Side-chain edits in a minibinder against an alphaproteobacterial histidine kinase

The target is a histidine kinase from Alphaproteobacteria, or possibly one domain of it.

Target sequence: MLNRTLIAIVDDDQLYRESMRKLVVLMGYTVEAFPSAADFLASRFLPETACLIADVHMPGMTGVELHRHLVDAGYAIPTILVTAYPDEVVRDRALKDGIACYLSKPVDDDHLERCLRSALQPGTPIEDNS

Starting binder: GIAEELARGARVLDALAELVAEGPRLGLTRREYRRAYRLILEANTVLRVGEGADEDELERRRRRLRRIVREYEELADEFERRNR

Backbone model:
Amino acid sequence: MLNRTLIAIVDDDQLYRESMRKLVVLMGYTVEAFPSAADFLASRFLPETACLIADVHMPGMTGVELHRHLVDAGYAIPTILVTAYPDEVVRDRALKDGIACYLSKPVDDDHLERCLRSALQPGTPIEDNS
Amino acid sequence: GIAEELARGARVLDALAELVAEGPRLGLTRREYRRAYRLILEANTVLRVGEGADEDELERRRRRLRRIVREYEELADEFERRNR
Repeated sequence: MLNRTLIAIVDDDQLYRESMRKLVVLMGYTVEAFPSAADFLASRFLPETACLIADVHMPGMTGVELHRHLVDAGYAIPTILVTAYPDEVVRDRALKDGIACYLSKPVDDDHLERCLRSALQPGTPIEDNS
Repeated sequence: GIAEELARGARVLDALAELVAEGPRLGLTRREYRRAYRLILEANTVLRVGEGADEDELERRRRRLRRIVREYEELADEFERRNR
């Protein structure tokens, strides 16, 4: 079954970006990958993006700033943040601001796939945390 | 030492990158591709982190590197067996 759902990946590390792209394609999605937030925002693919995977720590605009920018510009693009430097305060704030997932590098591929499925199902409640 | 373990990890990362690049020609399965890309992502993260690490963090990095190397060797061995 072909999946026409477009996932955008934003990460300044070329090897990580390409490997993540290939992994997400193997999960059955269409992917466009960008080396910076600016490249993604200028892209013709921006309005077609169903979910964004963005590195938190990038030169220029960070992944958190990118999410805020999209919200302020009126885009409702579910956003998954990934980071090598997890921070509980940043995580809690980003989740409160509406990101779909906050993932630590190295990212478990089954966990990423669950985040993507959850992010792409509108109105699906977050599972009970009790 | 840690320098030798980092060098071995870097060689494994290069080997994994080459494996996936030759994947269509070598007939890699979907499961093998997913495993290889996961190891590439993990190795990339571990090899870049480590500035100013204390002894406990350094030992955790060494342990993770050894696991990555072992998992790569298992993948390579499984691949070679099915292609004999």

All structures and binding outcomes described here are computational predictions rather than measurements.

1. Once R48E is introduced into the starting binder, the predicted interaction weakens greatly. Binder R48 lies in a loop and forms a salt bridge with target D13, whereas the glutamate variant cannot be placed reliably on the target. The likely cause is that an attraction between opposite charges becomes a repulsion.

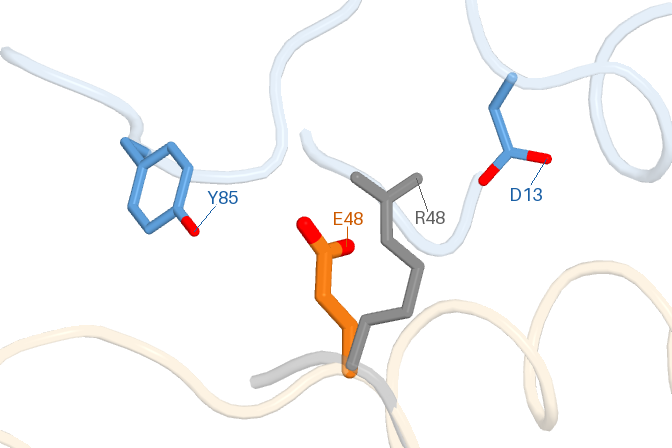
R48E, overlaid on the earlier pose near target D13 and Y85, with the old side chain gray, the new one orange and target residues blue. These views use one predicted model apiece and draw its polar contacts as dashes; the text counts only contacts that most of the models share.

2. L13R, in the binder's first helix, is predicted to make it bind far worse. The leucine rests against target L15, and with arginine no dependable binding mode emerges. A long, charged side chain is presumably a poor partner for this nonpolar spot.

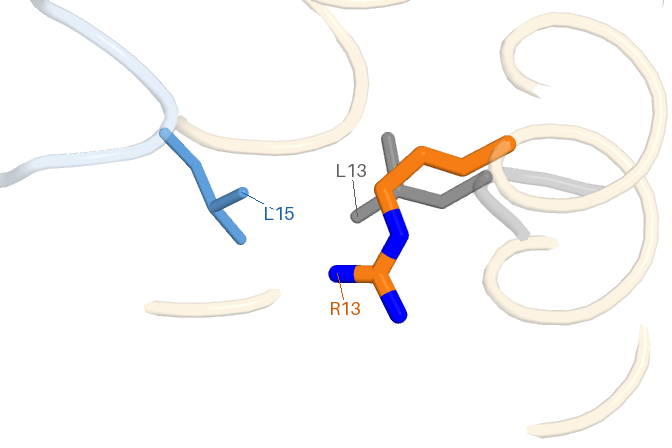
L13R beside target L15.

3. Y37H, in the binder's second helix, is computed to be strongly unfavorable. The tyrosine lies across target S19, K22 and L26, while the histidine variant's placement is uncertain. The smaller, more polar ring may cover this helical surface less well.

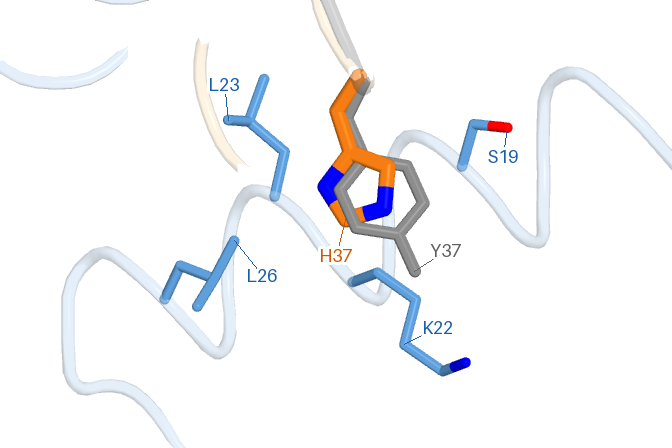
Y37H, overlaid on the earlier pose, with target S19, K22, L23 and L26.

4. What N44K does to predicted binding is weaken it. Binder N44, in the second helix, only grazes target D13, L15 and Y16, yet lysine leaves the complex poorly defined. Although lysine could in principle pair with the aspartate, its length and charge may fit badly beside the leucine and tyrosine.

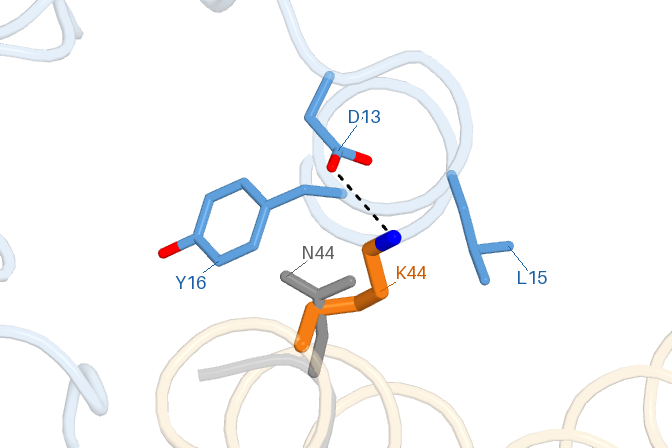
N44K near target D13, L15 and Y16.

5. Under F79V, the modelled interface becomes stronger. Neither residue at this position in the binder's third helix keeps a steady contact with the target, so the contacts do not explain the gain. The F79V variant replaces the start as the best design so far.

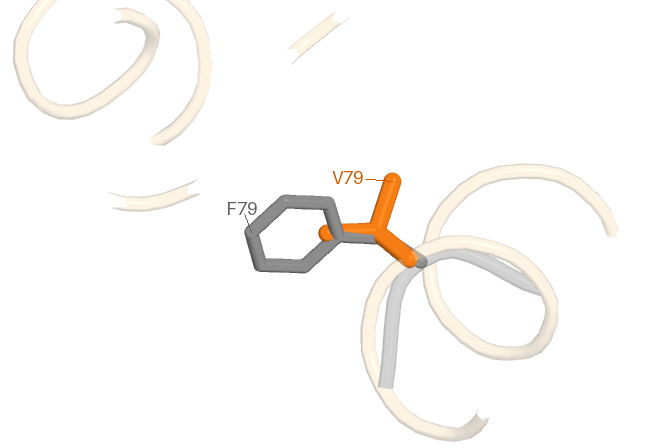
F79V, with no target residue close enough to be drawn.

6. L41F, in the binder's second helix, strongly disfavors predicted binding. The leucine nestles among target Y16, S19 and M20, and the phenylalanine variant has no convincing fit. A rigid aromatic ring is probably too bulky for this site.

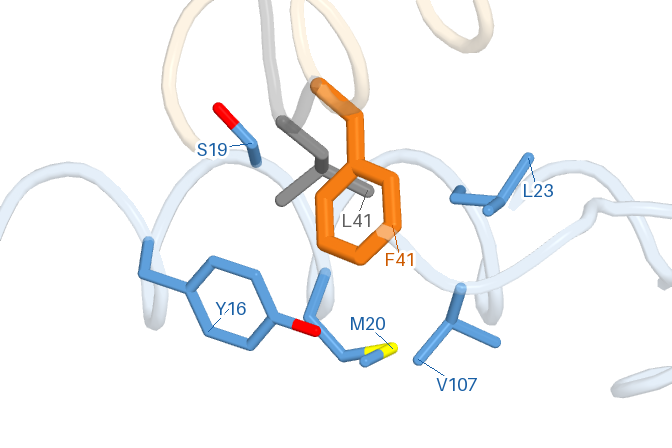
L41F among target Y16, S19, M20, L23 and V107.

7. Once R30P/L41A/N44K is introduced, the computed interaction weakens sharply. In the best design so far, binder R30 touches target L26 and hydrogen-bonds to its backbone, binder L41 meets target Y16, S19 and M20, and binder N44 lies against target L15 and Y16. The variant cannot be positioned with confidence. Proline cannot donate that hydrogen bond, alanine offers little surface, and N44K is unfavorable alone in step 4, so all may contribute.

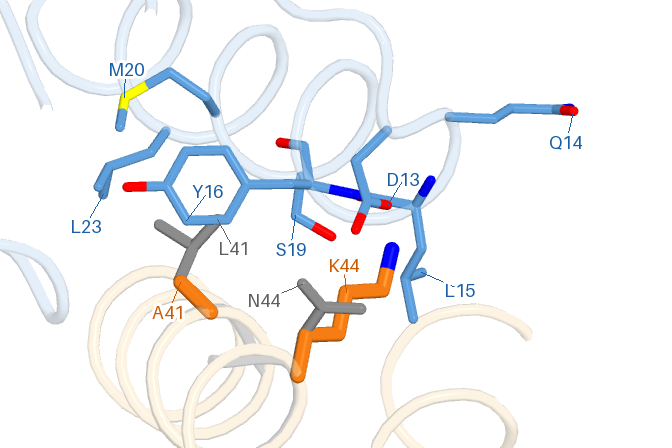
N44K and L41A, overlaid on the earlier pose, with target residues including L15, Y16, S19 and M20.

8. L13F/R30A/L41V is expected to make the design bind far worse. The edits enlarge the partner of target L15, remove the side chain that hydrogen-bonds to target L26, and shorten the one reaching target Y16, S19 and M20. No trustworthy arrangement results, and the loss cannot be assigned to any one edit.

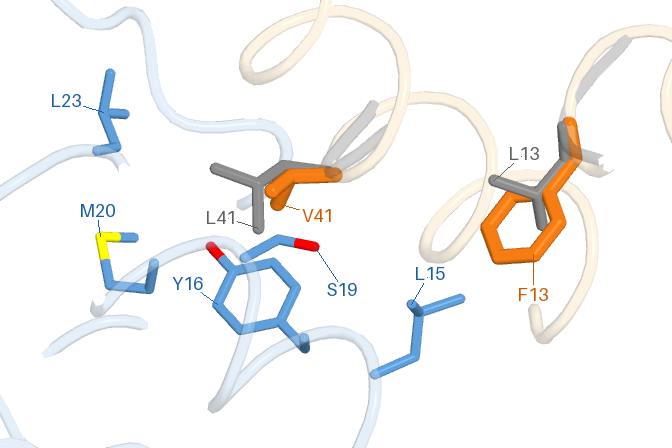
L41V and L13F, overlaid on the earlier pose, with target L15, Y16, S19, M20 and L23.

9. E42A, in the binder's second helix, is predicted to be highly favorable. Glutamate and alanine both contact target P106, and elsewhere binder R34 gains a contact with target M27. A small, helix-favoring residue plausibly suits the nonpolar proline ring better than a carboxylate, which is costly to shield from water. E42A is carried forward with F79V.

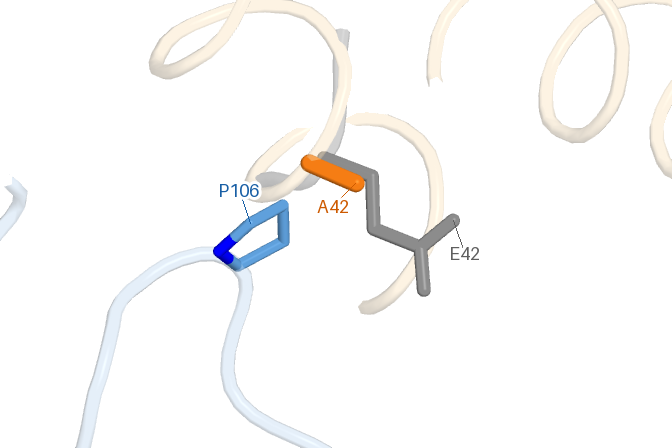
E42A beside target P106.

10. What R64Y does to predicted binding is leave it about as it is. From the binder's third helix, tyrosine leans on target P106 as arginine does, while binder R48 loses some close packing with target D13. The proline seems to accept either neighbor, and the best design so far keeps R64.

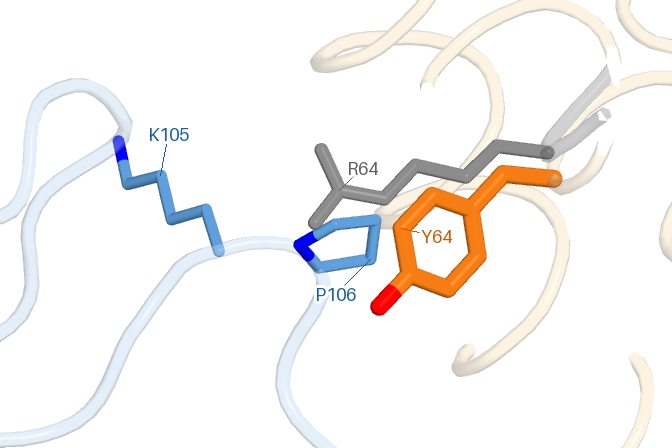
R64Y near target K105 and P106.

11. Under R34I, the modelled interface becomes neither clearly stronger nor weaker. Binder R34, in the second helix, touches target L23, L26 and M27 and forms salt bridges with target D109, D110 and E113. Isoleucine retains contact with target L23, L26 and D109 but forms no salt bridge. This suggests that the charge pairs add little net benefit, or that nonpolar contact compensates for them. The edit is not kept.

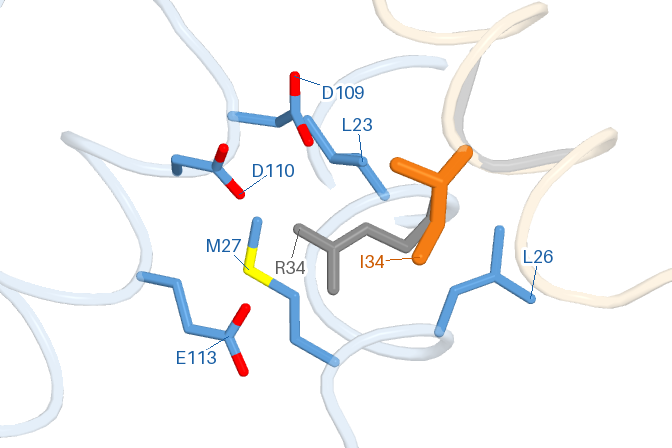
R34I with target L23, L26, M27, D109, D110 and E113.

12. T45V, in the binder's second helix, disfavors predicted binding. Threonine sits against target K105 and P106, and valine keeps both contacts while also reaching target Y16. Because the side chains are similar in size, the threonine hydroxyl may matter, although the contacts themselves do not account for the loss.

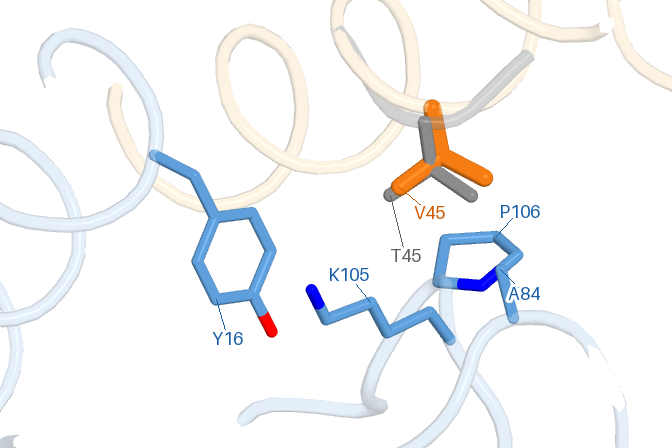
T45V with target Y16, A84, K105 and P106.

13. Once Y37F/T45F/R64Q is introduced, the predicted interaction weakens greatly. Binder F37 keeps target K22 and L26 but loses S19, binder F45 adds target A84 to K105 and P106, and binder Q64 still meets target P106. Elsewhere, binder I40 parts from target L15. The missing tyrosine hydroxyl or the added bulk at binder position 45 could unsettle the second helix, but this step does not separate them.

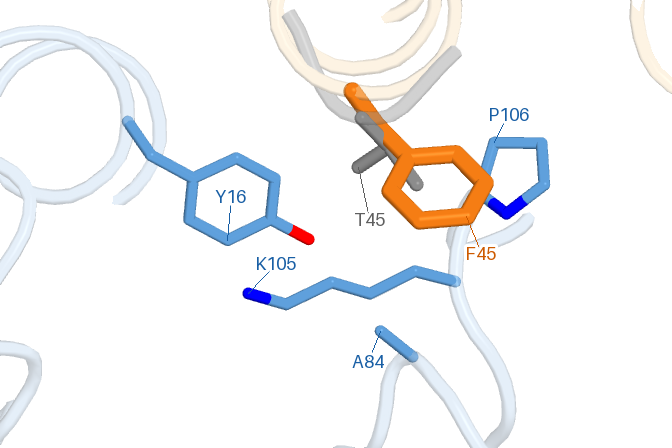
T45F with target Y16, A84, K105 and P106.

14. With R64N, the design is predicted to bind much as before. The shorter asparagine only brushes target P106, where arginine makes fuller contact, which suggests that this contact contributes little. The best design so far is unchanged.

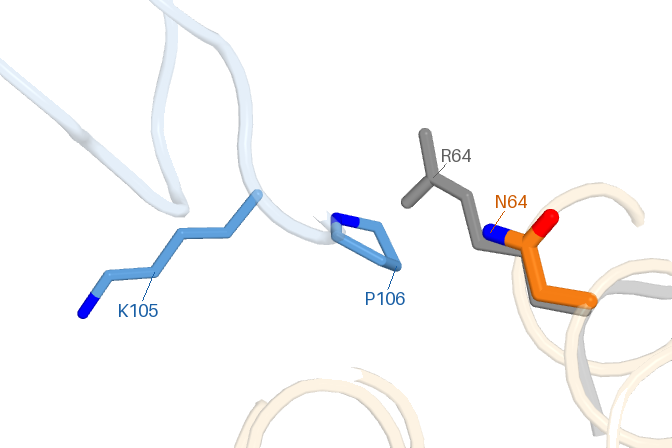
R64N near target K105 and P106.

15. A17I/G50P/R64Y is computed to be favorable. In the binder's first helix, I17 reaches target L15, whereas A17 has no lasting target contact. Binder loop position 50 makes no steady contact as glycine or proline. Binder Y64 rests on target P106, and binder R48 again loses packing with target D13. Since R64Y alone is neutral, the gain may come from better cover of target L15, a stiffer loop, or the combination. All three edits are carried forward.

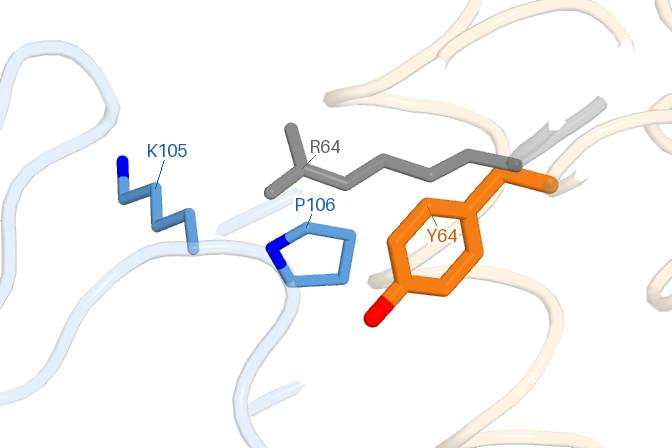
R64Y in the combined variant, near target K105 and P106.

16. What R34Y/Y37L/L41I does to predicted binding is weaken it severely. Binder Y34 keeps target L23, L26 and M27, but exchanges the salt bridges for contact and a hydrogen bond with target D109. Binder L37 trades target L26 for L23, which binder I41 also gains. Meanwhile, binder Y33 loses target L26 and binder N44 loses target Y16. The new side chains may seat the second helix less well, though no single edit can be blamed.

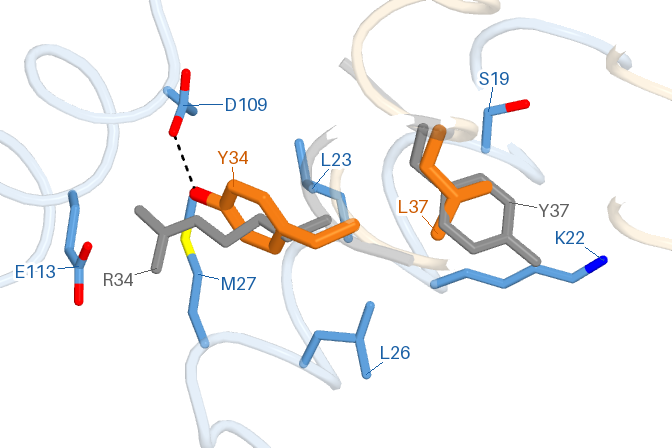
R34Y and Y37L with target residues including S19, K22, L23, L26 and D109.

17. Under Y64Q, the modelled interface stays about as strong. Binder Y64 lies against target P106, which glutamine scarcely reaches, again suggesting a tolerant position. The tyrosine is retained.

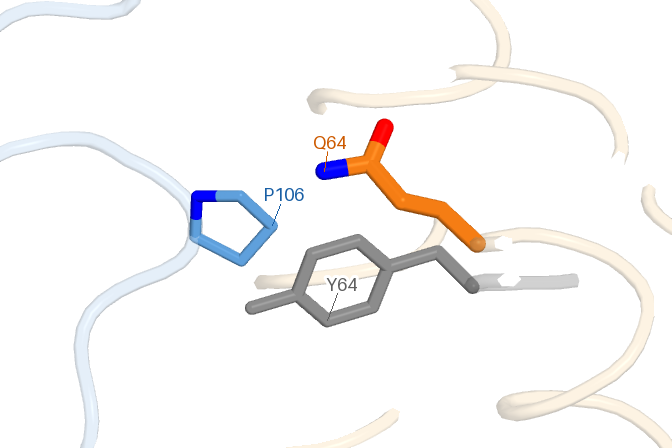
Y64Q beside target P106.

The best design overall is that of step 15, which carries A17I/E42A/G50P/R64Y/F79V and is predicted to bind far better than the start, with a confidently modelled interface.

Final binder: GIAEELARGARVLDALIELVAEGPRLGLTRREYRRAYRLILAANTVLRVPEGADEDELERRRRYLRRIVREYEELADEVERRNR

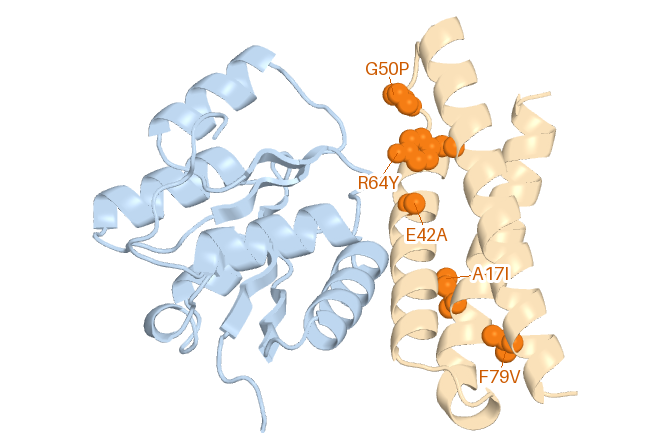
The final complex, with the target pale blue, the binder pale orange and the side chains that differ from the start as orange spheres.

The predictions favor an interface carried mainly by the binder's second helix, with tyrosine at 37 across target S19, K22 and L26, and leucine at 41 against target Y16, S19 and M20. They favor aliphatic binder residues (L13, I17 and I40) around target L15, modest polar ones at binder positions 44 and 45, alanine at 42 beside target P106, and arginine at 48 opposite target D13. In the final model, binder R30 and Y33 also engage target L26, and binder R38 forms a salt bridge with target D109, but none of these is tested alone.

Binder position 34 accepts isoleucine as well as arginine, and position 64 accepts arginine, tyrosine, asparagine or glutamine. Away from the interface, valine is preferred to phenylalanine at 79. The predictions argue against giving the binder an acidic residue at 42 or 48, a positive charge at 13 or 44, histidine at 37, phenylalanine at 41 or valine at 45.